Shaping a minibinder for uracil-DNA glycosylase

The starting design is a helical, 73-residue minibinder that rests mainly its third and fourth helices against uracil-DNA glycosylase from Actinomycetota. All structures and binding effects here are model predictions, so experiments could tell a different story.

Target: MLYEKLPYQWQQAIPDSKRLLSAIDLPKSRIPEDGLIFRAFELPIESIKVVILGQDPYPNPEHAMGLAFSVPGDVKKFPPTLKNIFKELFDDVGAIPNSGDLSELQNRGVFLLNRVLTTTPHLSQSHAKLGWESFTEAVVKFLAEREIIFILWGRSAQELAPLIDTEKLIMGVHPSPLSAYRGFFGSKPFSGTNALLNNLSVSAIDWKF

Starting design: MSRRDRRRRRRERLFELVRAMARAYARGDSGNPEVRKLGAEFNIKTEEELEDVLREANIDDDEVEDIMEEAMR

This is the structural model for those sequences.
């Protein structure tokens, strides 16, 4: 069932994807809606320049949309983590997004990948260790062989750092309200990503959306 | 004491910890004794452990944000 929802390009790119996804027994109570579970995977593989790794969907059903950190455009009160990302985005590169919907960043080559693609409403991290991590690790391994920059905020995301060449890594403190004041603010991950892309002779991300 | 009462008291103690941490951070007060005492009561040694304990207590990011912003004023 899950495998059939994965876009064809990813079914082909990840040989074990059918086996890895078939091992996941999804709870019936889950978000985002089934049609959005693989929303991040809809961007063409060859367009990917940057991966930003999230942990799992926001626990609020009105927020979870299948893209890490993103909320639907009609959400007016942003989750605190997203507010902190936008504050650093402004301080770093002067961008002022019109909404919390990050879909345009995906159009520009930013793959907004959660490590765990589902959760039970109002229960963050409730689907950890159901098998999503094996699948998303295979995705990261595949992408790590390419000229792609990975932004890994926080220790959980950084467990994947050994899979990635150091010249392709931006590692930093997580933007959550608990941690952001301990070094996320001022870390300049967006301009730092463009500097690393330049070293790879890959065109920069336009972070002003 | 009921299970509900124990959860409420634990949650209140965790808010005290987050407030103490926020105040210590705002003042540059590393090694603050109240933070050390409250952290020890919950056996918290890392930020990840704190995040797990807060999640288990249903303390959400909005509540943490309110505390942090107040301390930074």

In binder helix 3, L50, E51 and L54 gather around the target's loop residue L178. Helix 4 runs across target P80, P177 and Y181, and its E65 and E69 form salt bridges with target K83. From helix 1, Y25 reaches target Y181 and R182. Every mutation is in the binder, and each variant is built on and compared with the current lead, initially the starting design.

Problem. E47 in helix 3 grazes target L178, S179 and R182, while E65 lies against target P80 and P177 and pairs with K83. What does E47L/E65V do?

Solution. It is predicted to diminish binding. The variant cannot be placed reliably on the target, so contacts offer no explanation, though losing a polar side chain beside K83 may contribute.

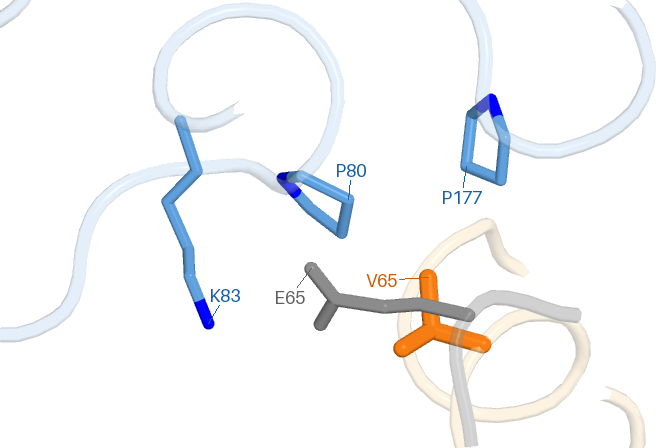
E65V beside target P80, K83 and P177, with the old side chain gray, the new one orange and target residues blue. Dashes in these pictures mark polar contacts in a single prediction; only those that persist from model to model count as bonds in the text.

Problem. In helix 4, D61 touches target P80 and P177, and D62 touches P80. How does D61E/D62F fare?

Solution. This variant is a far better predicted binder and becomes the current lead. E61 keeps the proline contacts and hydrogen-bonds to the backbone and side chain of target T81. F62 spreads across target H63, K77, F78, P79 and P80. Glutamate's extra reach and phenylalanine's broad nonpolar face plausibly both help.

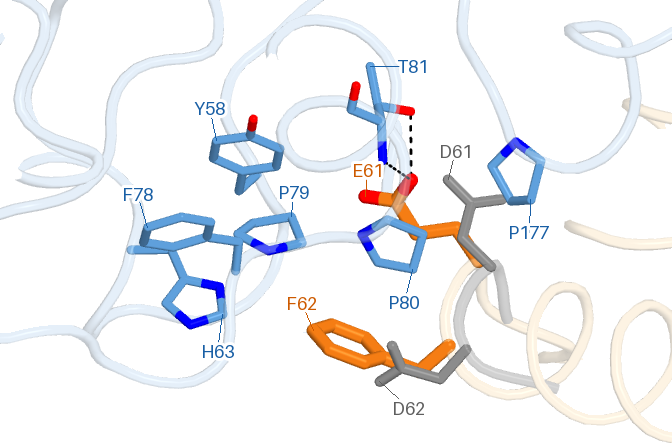
D61E/D62F among target H63, F78, P79, P80, T81 and P177.

Problem. In helix 3, E48 leans on target R155 and L54 on target L178. What follows from shortening both with E48D/L54V?

Solution. The pair is computed to be unfavorable. Both residues keep their partners, but neighboring contacts shift, with binder E47 trading target S179 for R182 and binder R55 leaving target S124. Valine, shorter and less suited to helices than leucine, may seat this helix less well.

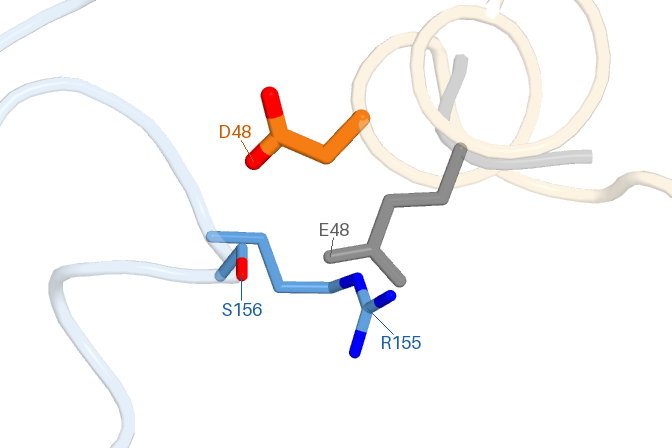
E48D beside target R155 and S156.

Problem. Binder E48 meets target R155, and F62 covers target H63 and K77 through P80. What is the effect of E48D/F62E?

Solution. It is expected to reduce affinity. D48 gains a salt bridge with R155 and E62 one with K77, but E62 gives up H63, F78 and P79, and binder E69 loses target K83. The new charge pairs probably cannot replace the surface buried by the ring.

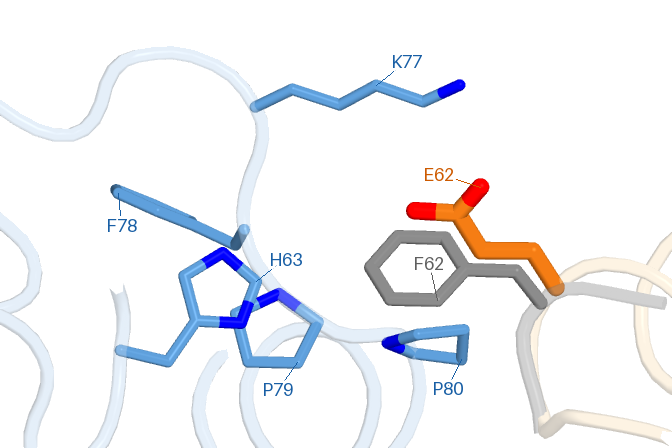
F62E with target H63, K77, F78, P79 and P80.

Problem. Binder E51 touches target L178, while E65 meets target P80, P177 and K83. How does E51D/E65Q compare?

Solution. Predicted binding is about unchanged, and the current lead stays. D51 has no lasting contact, while Q65 keeps the prolines and swaps the K83 salt bridge for a hydrogen bond to target N84. One polar interaction may stand in for another here.

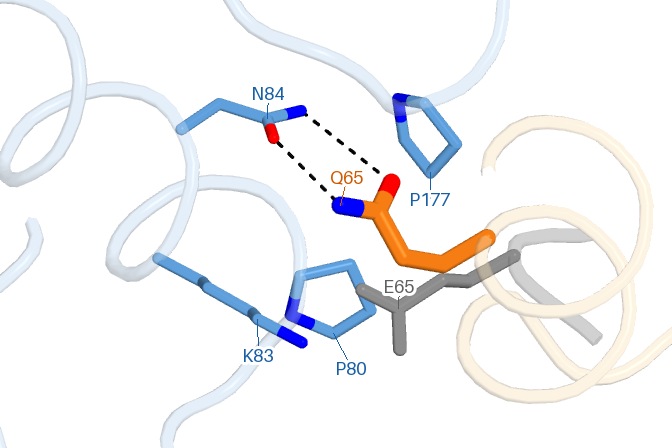
E65Q with target P80, K83, N84 and P177.

Problem. In the current lead, Y25 rests against target R182 and E51 against target L178. What happens with Y25Q/E51T?

Solution. The result is a poorer predicted binder. Q25 touches target Y181 and R182 and hydrogen-bonds to the Y181 backbone, but T51 only skims target Q125 and L178. Since the previous variant tolerates losing the contact at 51, the missing aromatic ring or threonine's weak helix preference may be responsible.

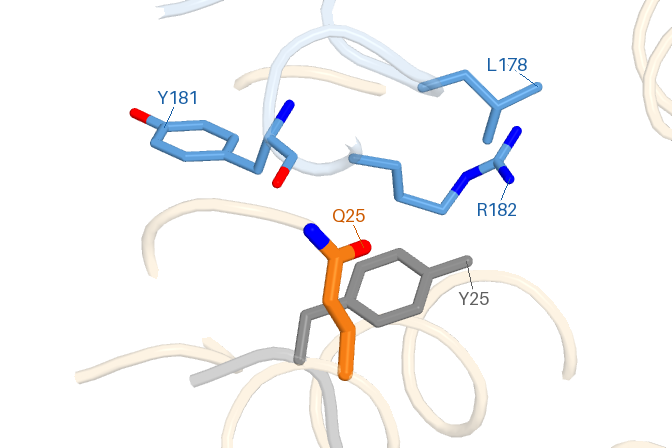
Y25Q with target L178, Y181 and R182.

Problem. Binder E47 contacts target S179, and V64 in helix 4 sits on target P177 and L178. What does E47I/V64F bring?

Solution. These mutations are predicted to diminish binding. I47 moves to target R182, while F64 keeps valine's partners. The ring may be too bulky there, or branched isoleucine may suit the helix poorly, but the contacts do not settle it.

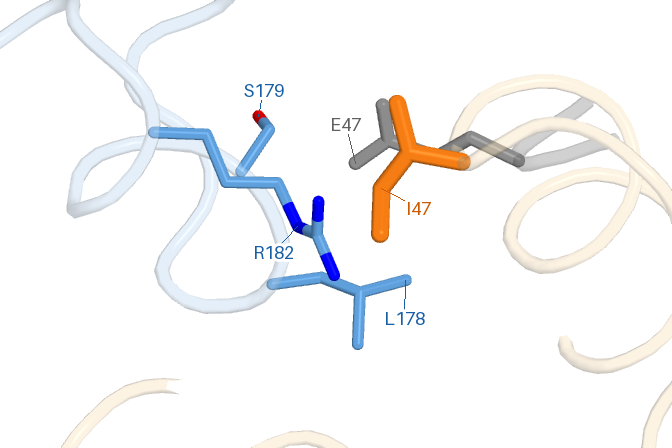
E47I near target L178, S179 and R182.

Problem. M21 in helix 1 brushes target L178 and R182, and E48 lies along target R155. How does M21W/E48T turn out?

Solution. It is computed to be unfavorable. W21 settles against R182, but T48 hardly reaches R155, and binder L54 loses L178. Removing an acid beside arginine may cost more than the large ring supplies.

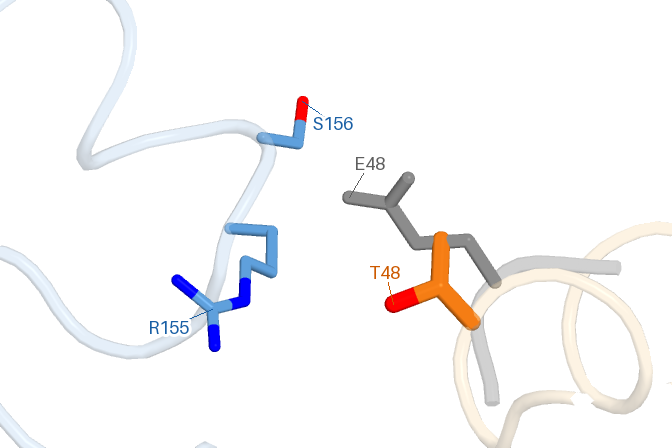
E48T beside target R155 and S156.

Problem. Binder R55 in helix 3 touches target S124 and Q125, and E65 meets target P80, P177 and K83. What comes of R55Y/E65V?

Solution. The pair is expected to reduce affinity sharply. Y55 shifts to target L123 and S124. V65 keeps the prolines, but neither it nor binder E69 pairs with K83. Losing those salt bridges without a polar substitute is a likely cost, though Y55 may share the blame.

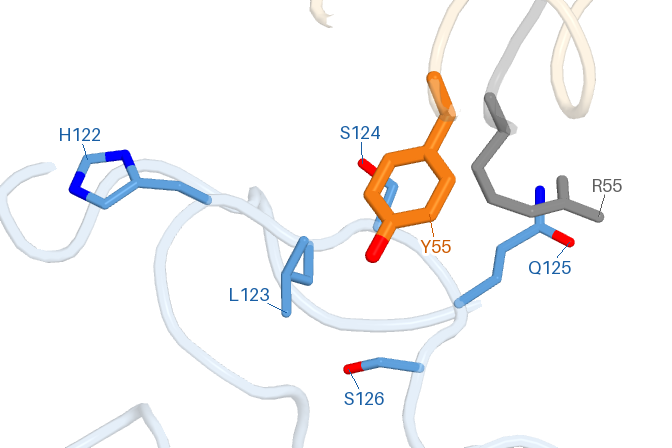
R55Y alongside target H122 through S126.

Problem. L50 in helix 3 presses on target L178, while E61 touches target P80 and P177 and hydrogen-bonds to T81. How does L50F/E61A fare?

Solution. It is a far poorer predicted binder, with no dependable bound arrangement. Alanine cannot make glutamate's bonds to T81, and phenylalanine might crowd L178.

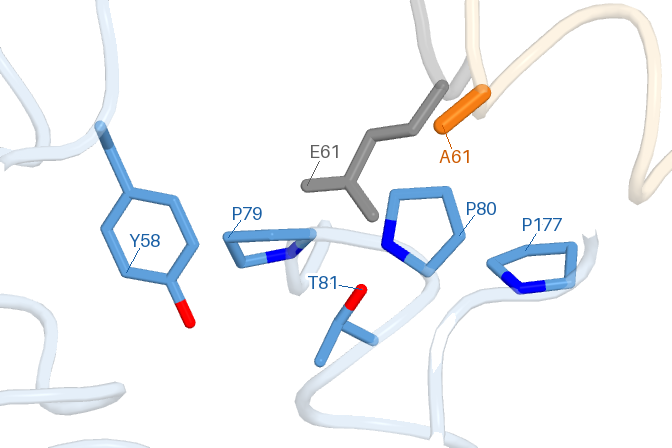
E61A with target Y58, P79, P80, T81 and P177.

Problem. Binder E51 borders target L178, and E61 bonds to target T81. What does E51N/E61I do?

Solution. It is predicted to diminish binding greatly, and again the binder's placement is uncertain. Isoleucine offers more bulk than alanine but no side-chain hydrogen bonds, which suggests that position 61 needs its polar tip.

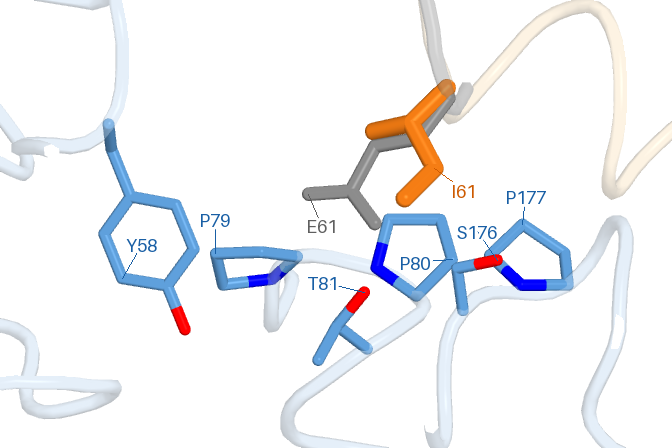
E61I, laid onto the current lead's pose, near target Y58, P80, T81 and P177.

Problem. F15 in helix 1 has no lasting target contact, while E48 touches target R155 and E51 target L178. What is the effect of F15R/E48D/E51M?

Solution. The combination is computed to be unfavorable. R15 stays off the target, M51 keeps L178, and D48 adds hydrogen bonds to the backbone of target R155 and S156. These contacts do not explain the decline; replacing F15 might disturb the binder's own fold.

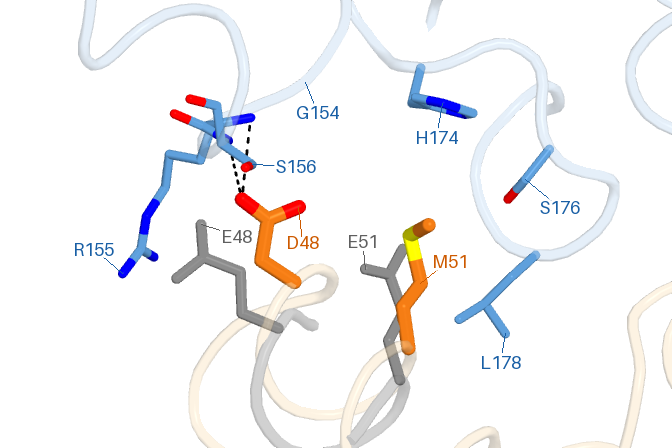
E48D/E51M with target R155, S156, H174, S176 and L178.

Problem. Binder M21 grazes target L178 and R182, E47 touches target S179, and E49 in helix 3 has no regular target partner. How does M21L/E47L/E49D compare?

Solution. It is predicted to boost binding and becomes the current lead. L47 lies against L178, S179 and R182, while L21 remains marginal and D49 unengaged. Binder Y25 gains a hydrogen bond to the L178 backbone, and M68 reaches target P177. Leucine's fuller coverage of this loop may help, though E47L is not tested alone and also appears in the unfavorable pairing with E65V.

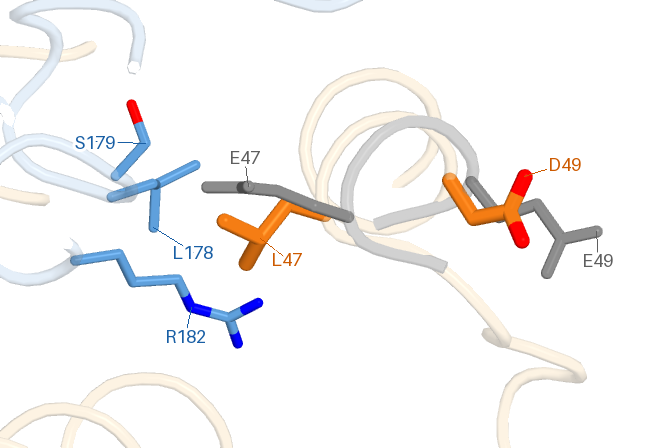
E47L/E49D with target L178, S179 and R182.

Problem. Binder E48 now forms a salt bridge with target R155, while E51 and L54 flank target L178. What happens with E48D/E51M/L54V?

Solution. This variant is a poorer predicted binder. D48 bonds to the R155 backbone, M51 adds target H174 and S176, and V54 keeps L178. Elsewhere, binder Y25 loses a hydrogen bond to target R182, E61 leaves target P177, and M68 leaves target Y181. Gains along helix 3 may come at the other helices' expense.

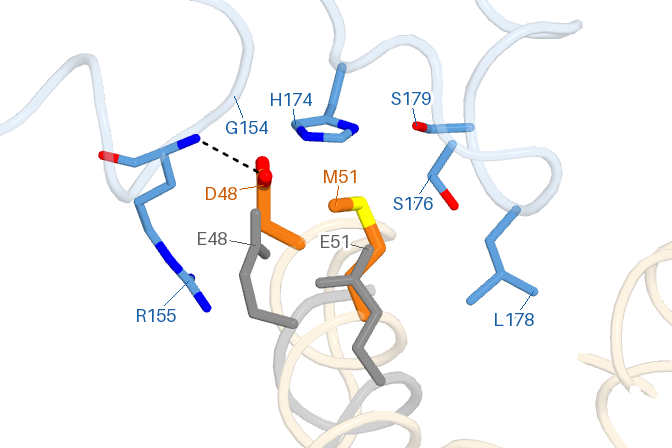
E48D/E51M near target R155, H174, S176, L178 and S179.

Problem. Neither R8 in helix 1 nor A71 in helix 4 keeps in touch with the target. What follows from R8E/A71G?

Solution. The mutations are expected to reduce affinity. Neither new residue engages the target, yet binder Y25 loses its bond to target R182 and M68 leaves target P177. The effect is probably indirect, perhaps through glycine loosening helix 4.

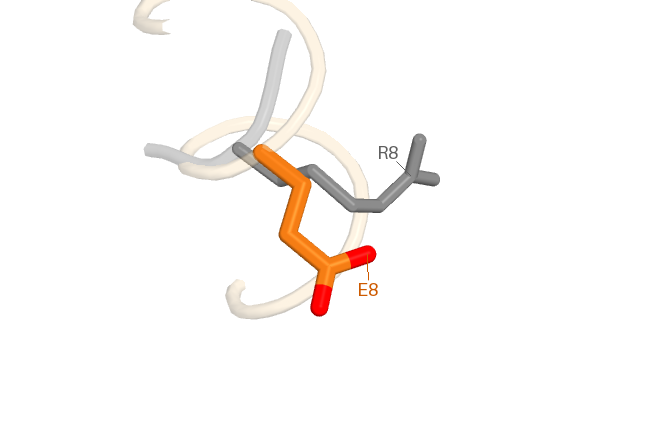
R8E, with no target residue close enough to draw.

Problem. Binder V64 rests on target L178, and E65 meets target P80, P177 and K83. How does V64Q/E65S turn out?

Solution. It is computed to be strongly unfavorable. Q64 touches P177 and L178, and S65 keeps the prolines without the salt bridge. Binder E51 and L54 leave L178, and Y25 loses its bond to that backbone. A polar amide probably suits this nonpolar patch poorly, and serine may be too short to replace glutamate.

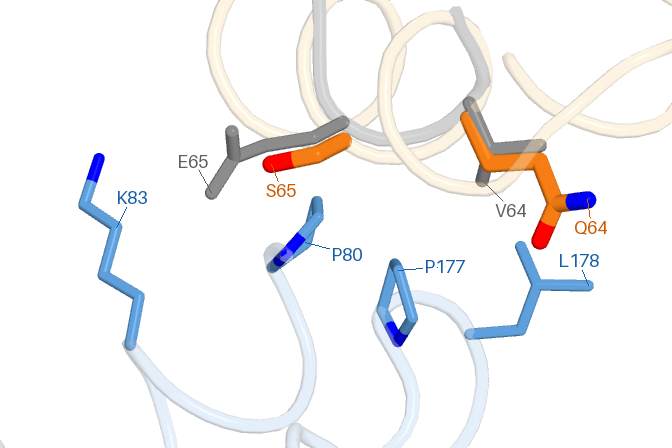
V64Q/E65S with target P80, K83, P177 and L178.

Problem. Binder R7 in helix 1 and T46 in a loop lack lasting target contacts, while L54 touches target L178. What does R7A/T46D/L54V bring?

Solution. It is a much poorer predicted binder. A7 stays clear, D46 grazes target R155, and V54 scarcely reaches L178. Binder D49 and E51 gain polar contacts, but Y25 loses its hydrogen bonds to target L178 and R182. Valine may again unsettle the fit, although the other mutations could contribute.

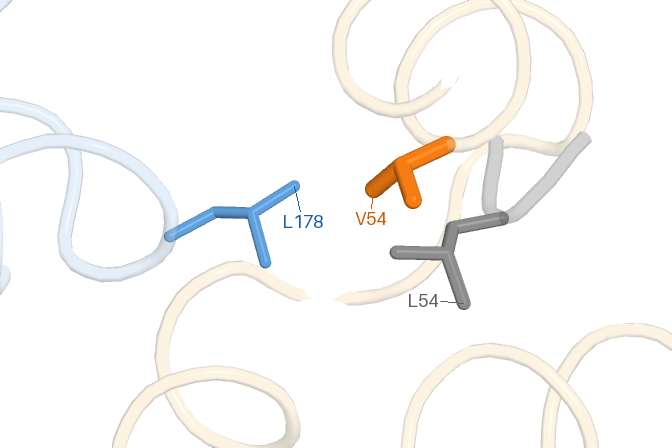
L54V beside target L178.

Problem. P33 in helix 2 has no regular target partner, and E48 lies against target R155 in a salt bridge. What is the effect of P33D/E48D?

Solution. The pair is expected to enhance affinity, and this variant becomes the current lead. D33 stays unengaged and D48 keeps the same interactions, so these contacts do not explain the gain. Replacing proline might relax helix 2, or aspartate might hold the salt bridge with less flexibility.

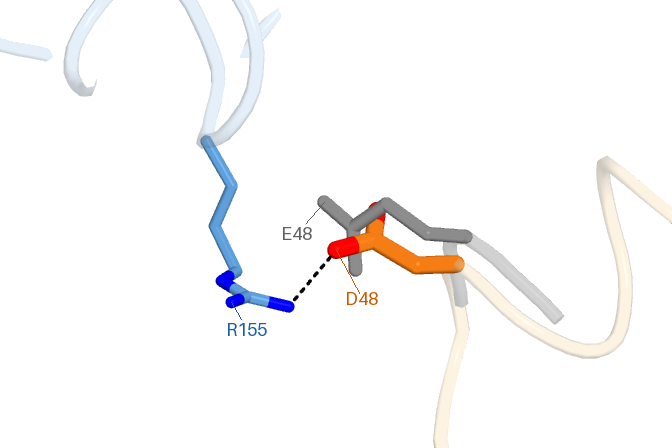
E48D beside target R155.

This lead is the best design overall and a far better predicted binder than the start, with a confidently modelled interface. It carries M21L/P33D/E47L/E48D/E49D/D61E/D62F.

Final design: MSRRDRRRRRRERLFELVRALARAYARGDSGNDEVRKLGAEFNIKTLDDLEDVLREANIDEFEVEDIMEEAMR

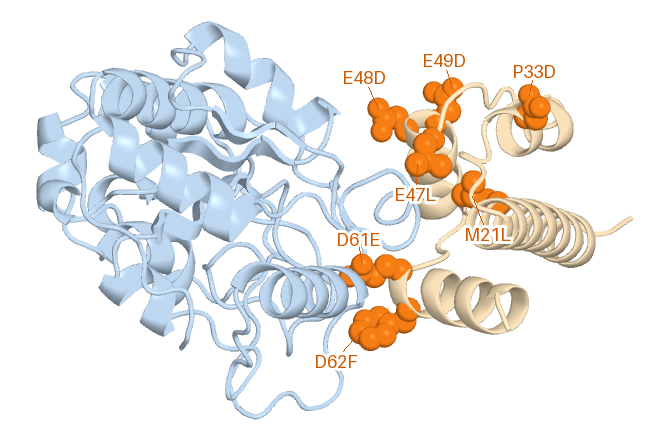
The final complex, with the target pale blue, the binder pale orange and side chains that differ from the start as orange spheres.

Against this target, the predictions most clearly favor a glutamate at binder position 61 to hydrogen-bond with target T81, together with an aromatic ring at 62 to cover target H63 and K77 through P80. They also favor moderately sized nonpolar side chains around target L178, supplied by binder L50, L54, V64 and M68, with L47 on neighboring target S179 and R182.

Around that center, the favored design places tyrosine at 25 to bond with target R182 and the L178 backbone, an acid at 48 facing target R155, and acids at 65 and 69 facing target K83. Glutamine appears tolerable at 65.

The predictions disfavor variants with nonpolar residues at 61, glutamate at 62, valine at 54, valine or serine at 65, phenylalanine at 50 or 64, or glutamine at 64. Because every variant combines mutations, these preferences are inferences. Added contacts alone do not ensure better predicted binding, especially when established ones are lost elsewhere.